Side-chain substitutions in an antibody against a barstar domain

A surface that mixes charged and nonpolar groups poses a double problem: a binder must cover the hydrocarbon while replacing the water it strips from polar atoms. Such a site, formed by helices and adjoining loops, was presented to an antibody Fv by a barstar (barnase inhibitor) domain-containing protein from Cyanobacteriota.

Target sequence: MEQITAQPGTKVFYLDGKKINSKQTFLKQAAEAMEIPTYFGANWDAFDECITDLTWCPAQRYVILYNHADIFAQAEPTQYQIALDILNSAKEYWEANHIPLKFLVINK

Starting antibody: VH: QITLKESGPTLVKPTQTLTLTCTFSGFSLSTRRIYFSWIRQPPGKALEWLALIIDNDQKYNNPSLKSRLTVTKDTSKNQVVLTMTNMDPVDTATYYCARENLDLYFDYWGQGTLVTVSS VL: DIQMTQSPSSLSTSVGDRVTITCRASQGISNIVAWYQQKPGKAPKLLIYEASNLQSGVASRFSGSGSGTDFTFTISSLQPEDVATYFCQQVKYNSTTFGQGTKLEIK

Co-folded model of the target and the binder:
């Protein structure tokens, strides 16, 4: 699994943490990165549904890169933990469906 | 079919510790992405949020009451428990447990239990 | 923490009238506001979330609007069953806070 780096069908989503200091800015950046359709409700419930759907972005593997996550974590700690809970649940969902999803927090 | 029910003492003396239990039915507490809070309402006054529990490692207390509150989740009993220390007559209120969605809006409430703190 | 200042504190009006209740946040909270109805002796019921979204099963005469610091809750045509206390909630930061409530009565 860790050796599937250059395989076709890998989708990489980049979350620029310099632009993320709140629930709203996280959801905005996530929607842009994942190309979430315009009907996105821009709340945690909608994001949870979208991250476990991704039918508009089919892939053999998903990678989420999230830098400077400390900015959101310090500004809105409770909202940040909800975001992490959704991402961890999505990882488990996709692994159960035999599609690896990895998220990497890059603090720089 | 989803119900929440508060149970515990209705009369507590000053300085005593209050323990309230919220029992859930119609869903399992092992279900992910479902969170719980305790909220109270003094007679004729505004609602006051007390604590949120995501799981036993991720809990958030109202800062004004932080050291007095402990919340735990027991998934095997389908229960969430609030402990509040050093009760005072100003803590007299109806205590609610509530389920919130991921966005922290309270979509299901228990009926509430009135707790009176007096000598 | 964020104060939610609600007005009016009470309101008495007639069946069929338009009712307007406001909440002001002490600082910007985007649209992360909910409105609840609480009838005497009952637990609150969620009506509006994210400032303007109607909760499932709630009558269409209820609506909400606003963003930032100023939020409005409206009943387009008051019905007898709408006698209750209404209050707002914010959830943007680490804790939630509620407005003091507006007691709505029928003349």

Nothing was tested at the bench; all structures and binding outcomes were computed. Antibody residues carry H: for the heavy chain or L: for the light, and target residues have no prefix. Numbering runs sequentially along each chain. Each candidate was compared with the parent, the best design up to that point, which stayed in place unless a candidate was favored.

1. H:Y60Q, in CDR-H2, was strongly disfavored by the calculation. The tyrosine had rested against T78, whereas the glutamine candidate could not be placed reliably on the target. A flexible amide was probably a poor replacement for the broad face of a ring.

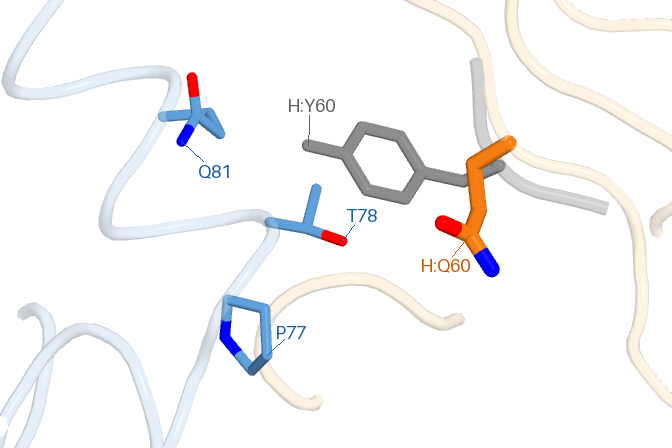
H:Y60Q overlaid on the parent's pose near P77, T78 and Q81, with the old side chain gray, the new one orange and target residues blue. The close-ups each come from a single predicted structure, whose polar contacts are dashed; the text follows the consensus of the predictions, so the two can differ.

2. H:L102G, in CDR-H3, was also heavily disfavored. Leucine had touched W44, D48 and I86, and no dependable complex emerged with glycine. Removing the side chain entirely may have both uncovered W44 and loosened the loop.

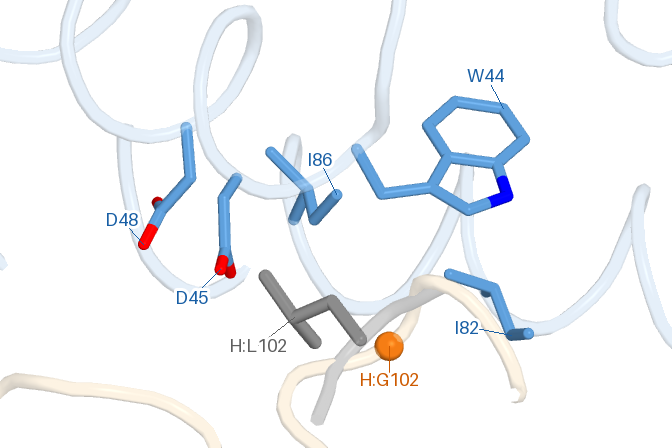
H:L102G beside W44, D48 and I86.

3. The calculation strongly disfavored L:I32R, in CDR-L1. Isoleucine had only grazed K23 and Q24, yet arginine left the binding geometry uncertain. A long, positively charged side chain may have been unwelcome so near K23.

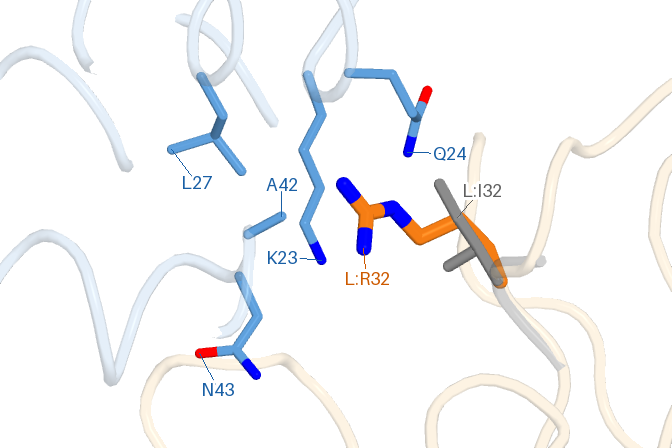
L:I32R superimposed on the parent's pose near K23 and Q24.

4. H:I54M, in CDR-H2, was favored and gave the new parent. Isoleucine had made no consistent contact, but methionine reached Q81 and I82, presumably because its unbranched chain extends farther. Elsewhere, H:Y60 gained packing against Q81 and L:K92 against E76, although H:D55 came close to the similarly charged D85.

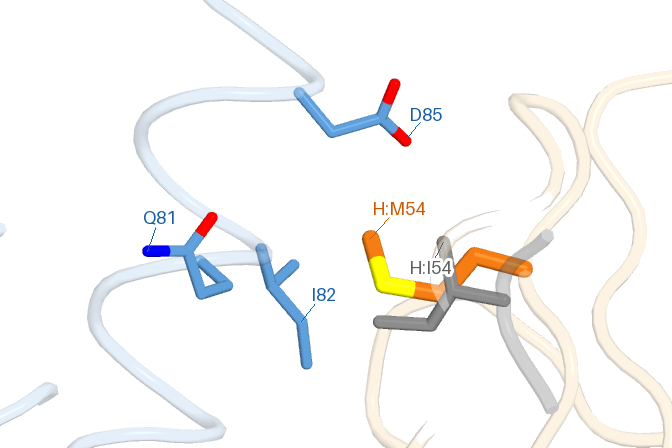
H:I54M with Q81, I82 and D85.

5. H:D103Y, in CDR-H3, was disfavored by a wide margin. Aspartate had formed a salt bridge with K23, nestled against N43 and W44, and accepted hydrogen bonds from the backbone of W44 and D45. Tyrosine yielded no trustworthy pose, probably because a bulky neutral ring could not reproduce a network built around a compact carboxylate.

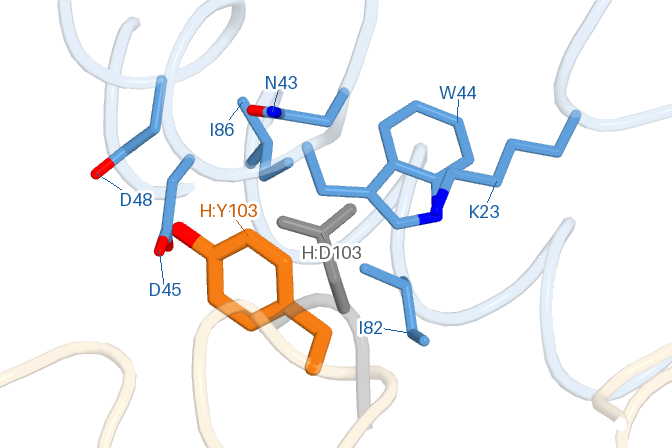
H:D103Y overlaid on the parent's pose among K23, N43, W44 and D45.

6. L:N94P, in CDR-L3, was strongly disfavored. Asparagine had lain against P77 while its backbone hydrogen-bonded to T78; with proline, the model found no convincing arrangement. Proline lacks an amide hydrogen and restricts the backbone, and either property could have disturbed this contact.

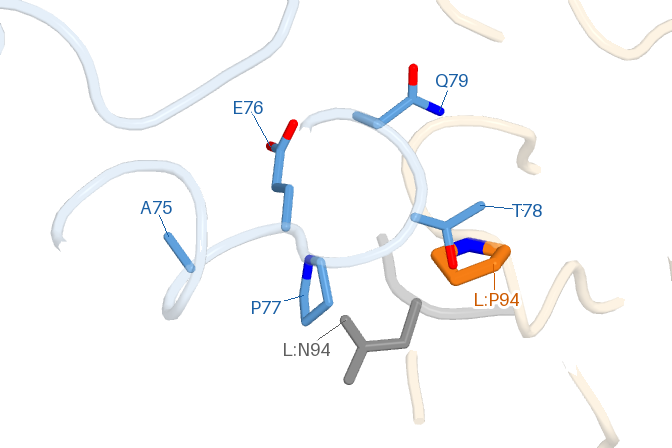
L:N94P laid onto the parent's pose beside P77 and T78.

7. The calculation strongly favored H:Y60F, which was carried forward with H:I54M. In this parent tyrosine had packed against Q81, whereas phenylalanine covered P77, T78 and Q81. Deleting the hydroxyl apparently let the ring settle across their hydrocarbon portions without burying a polar group of its own.

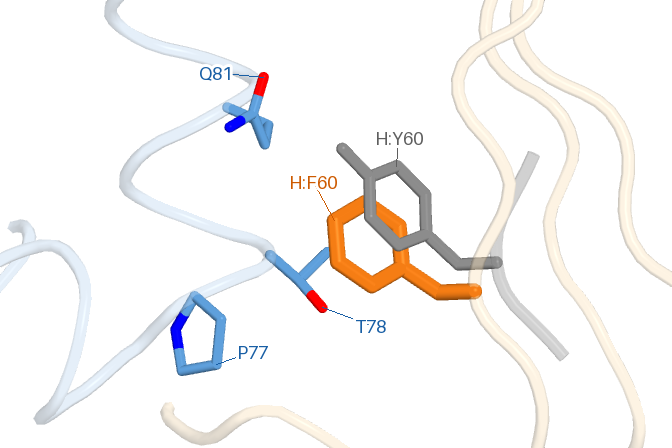
H:Y60F against P77, T78 and Q81.

8. H:R33L, in CDR-H1, was neither favored nor disfavored, so arginine stayed. A salt bridge to D48 and a hydrogen bond to S89 gave way to packing against D48, D85, I86 and S89. Neighboring H:R32 switched its salt bridge from the target's E92 to D48, which may have compensated. Meanwhile H:D103 approached the like charge of D45, L:S30 left Q24, and L:K92 lost its backbone bond to Q79.

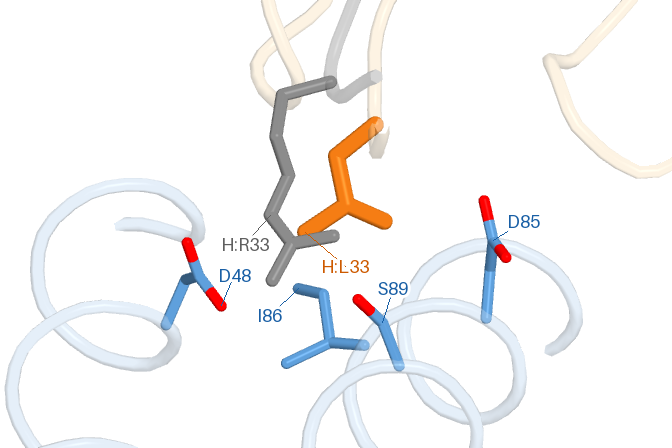
H:R33L with D48, D85, I86 and S89.

9. Together, L:S30Y and L:I32Q were favored, and both CDR-L1 substitutions entered the parent. Tyrosine kept serine's contact with Q24, while glutamine gave up isoleucine's packing there and merely brushed K23 and Q79. The backbone bond from L:N94 to T78 disappeared. These contacts did not clearly explain the gain, and neither substitution could be credited alone.

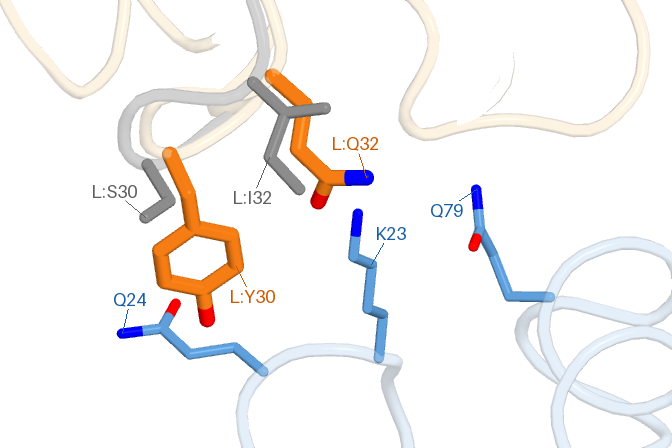
L:S30Y and L:I32Q near K23, Q24 and Q79.

10. The CDR-H3 pair H:L102T and H:L104W was heavily disfavored. Threonine kept W44 but exchanged D48 and I86 for I82, and tryptophan met T78 where leucine had met I82. L:Q32 gained a hydrogen bond to K23 and L:K92 touched Q24, but L:K92 lost its E76 packing and Q79 bond, and L:N94 lost a bond to T78. The large indole may have displaced the light chain, although its effect was not isolated.

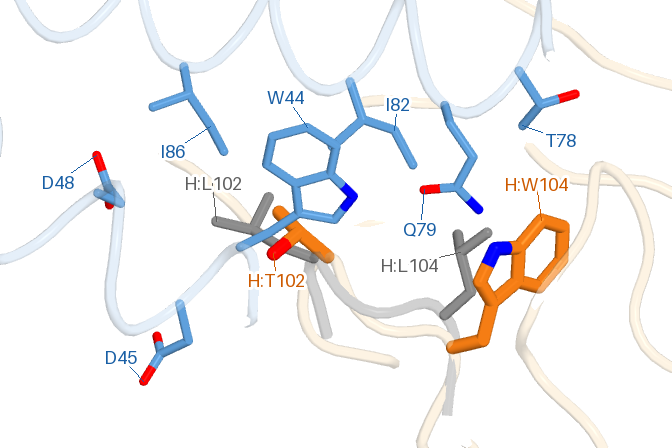
H:L102T and H:L104W with W44, T78, I82 and I86.

11. H:Y35M combined with the reversion H:F60Y was disfavored. In CDR-H1, methionine preserved contact with I82 but lost tyrosine's hydrogen bond to D85. The ring at H:60 kept P77 and T78 but left Q81. H:L104 gained T78, while packing lapsed between H:M54 and D85 and between L:K92 and E76. Given candidate 7, the restored hydroxyl probably contributed, leaving the cost of H:Y35M uncertain.

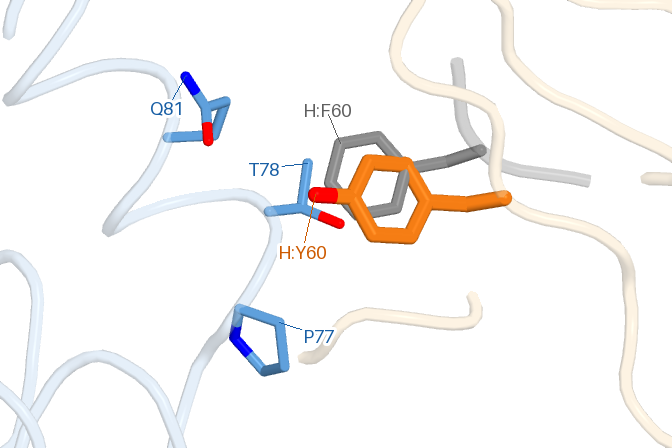
H:F60Y beside P77, T78 and Q81.

12. The charge reversal H:D103K was strongly disfavored. Lysine formed a salt bridge with D45 but surrendered the K23 bridge and the bonds to the target backbone. Hydrogen bonds from L:E50 to N43 and L:K92 to Q79 also vanished, despite new ones from L:Q32 to K23 and L:N94 to T78. As with tyrosine, the result suggested that this niche needed a small anionic acceptor.

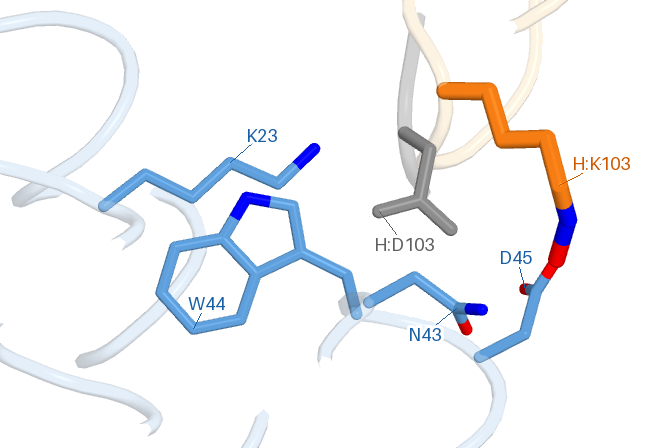
H:D103K among K23, N43, W44 and D45.

13. The calculation disfavored H:F60T paired with H:L102M. Threonine replaced the ring's broad packing with a hydrogen bond to T78, methionine retained leucine's partners, and L:Q32 gained a bond to K23. Loss of the ring seemed the likelier cause, though the pair could not establish it.

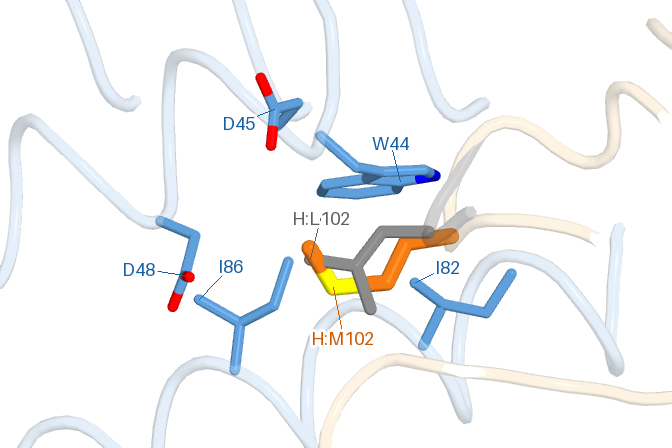
H:L102M near W44, D48 and I86.

14. L:K92G, in CDR-L3, was sharply disfavored. Lysine had packed and paired its charge with E76, and its backbone had bonded to Q79. Glycine held no lasting contact, and although L:Y93 now touched E76, L:N94 lost its hydrogen bonds to T78. Both the missing charge and a more mobile loop may have mattered.

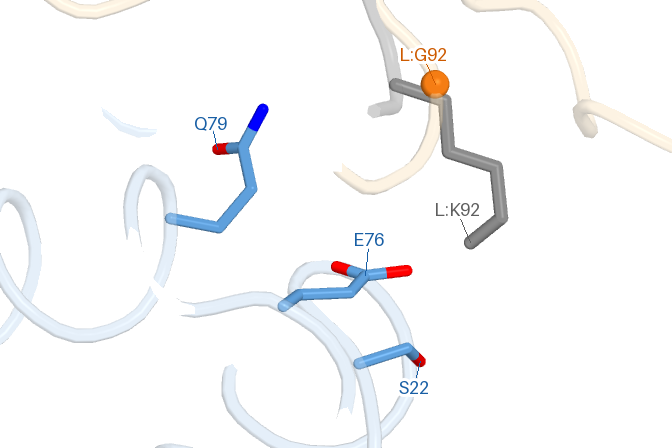
L:K92G with S22, E76 and Q79.

15. The calculation was essentially indifferent to H:R33N, and the parent was retained. Asparagine hydrogen-bonded to D48 in place of the salt bridge, while H:R32 took over bonding to S89. As in candidate 8, the adjacent arginine appeared to cushion the change.

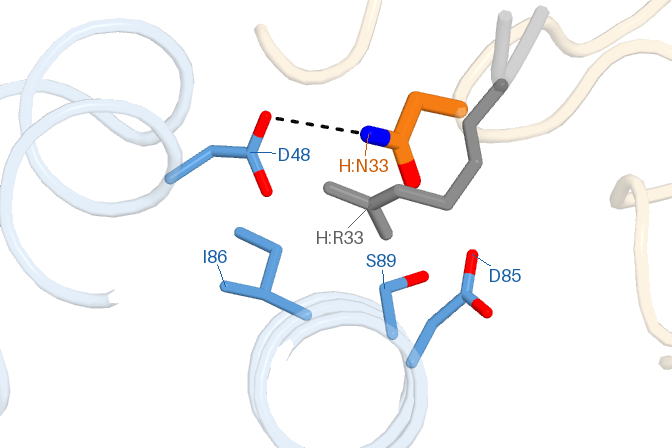
H:R33N beside D48 and S89.

16. H:L102A came out about level with the parent and was not adopted. Alanine still touched W44 but no longer reached D48 or I86. Set against glycine in an earlier parent, this suggested that a methyl group sufficed, whether by contacting W44 or by restraining the backbone.

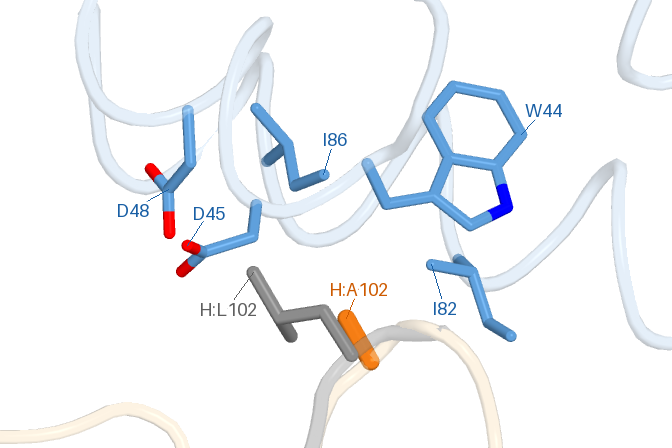
H:L102A with W44, D48 and I86.

17. H:Y35R together with H:D55Y was strongly disfavored. The pair removed both the tyrosine that had engaged I82 and D85 and the CDR-H2 carboxylate near D85, and no reliable pose resulted. Any relief of repulsion may have been outweighed by losing the ring at H:35 or adding bulk at H:55.

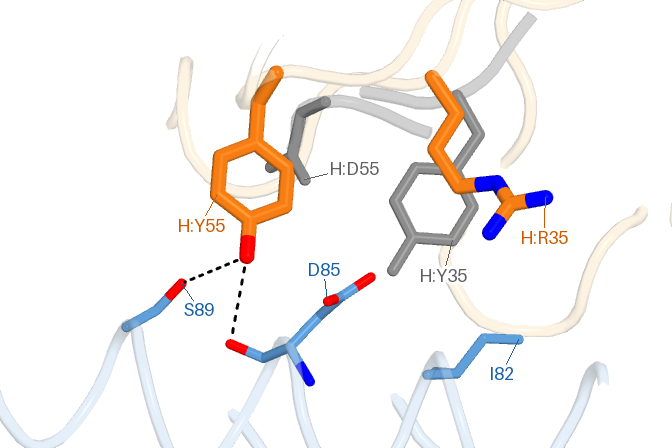
H:Y35R and H:D55Y near I82, D85 and S89.

The best design overall was candidate 9, carrying H:I54M, H:Y60F, L:S30Y and L:I32Q. It was strongly favored over the starting antibody, and its interface was predicted with confidence.

Final antibody: VH: QITLKESGPTLVKPTQTLTLTCTFSGFSLSTRRIYFSWIRQPPGKALEWLALIMDNDQKFNNPSLKSRLTVTKDTSKNQVVLTMTNMDPVDTATYYCARENLDLYFDYWGQGTLVTVSS VL: DIQMTQSPSSLSTSVGDRVTITCRASQGIYNQVAWYQQKPGKAPKLLIYEASNLQSGVASRFSGSGSGTDFTFTISSLQPEDVATYFCQQVKYNSTTFGQGTKLEIK

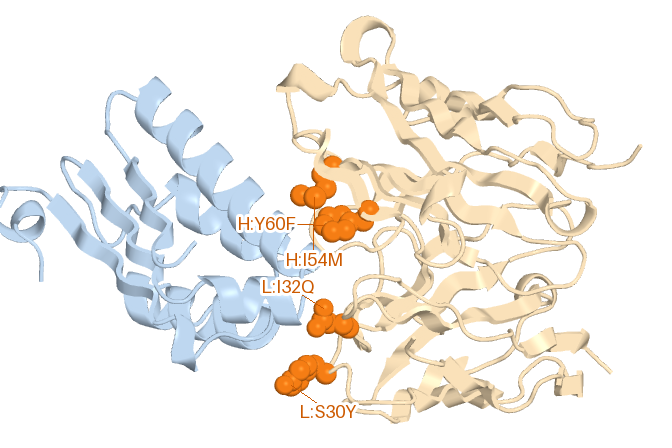
The whole final complex, with the target pale blue, the antibody pale orange and side chains that differ from the start as orange spheres.

Taken together, the predictions favored polar anchors combined with close nonpolar packing. The anchors were aspartate at H:103, facing K23 and the backbone of W44 and D45, and lysine at L:92, facing E76. The preferred packing came from phenylalanine at H:60 over P77, T78 and Q81, and methionine at H:54 reaching Q81 and I82. Leucine or alanine served at H:102 beside W44, and H:33 tolerated arginine, leucine or asparagine. Tyrosine at H:35 and the combination of L:Y30 with L:Q32 were supported only by paired substitutions. For predicted binding, the choices to avoid were glycine at H:102 or L:92, proline at L:94, arginine at L:32, tyrosine or lysine at H:103, and a polar replacement for the ring at H:60.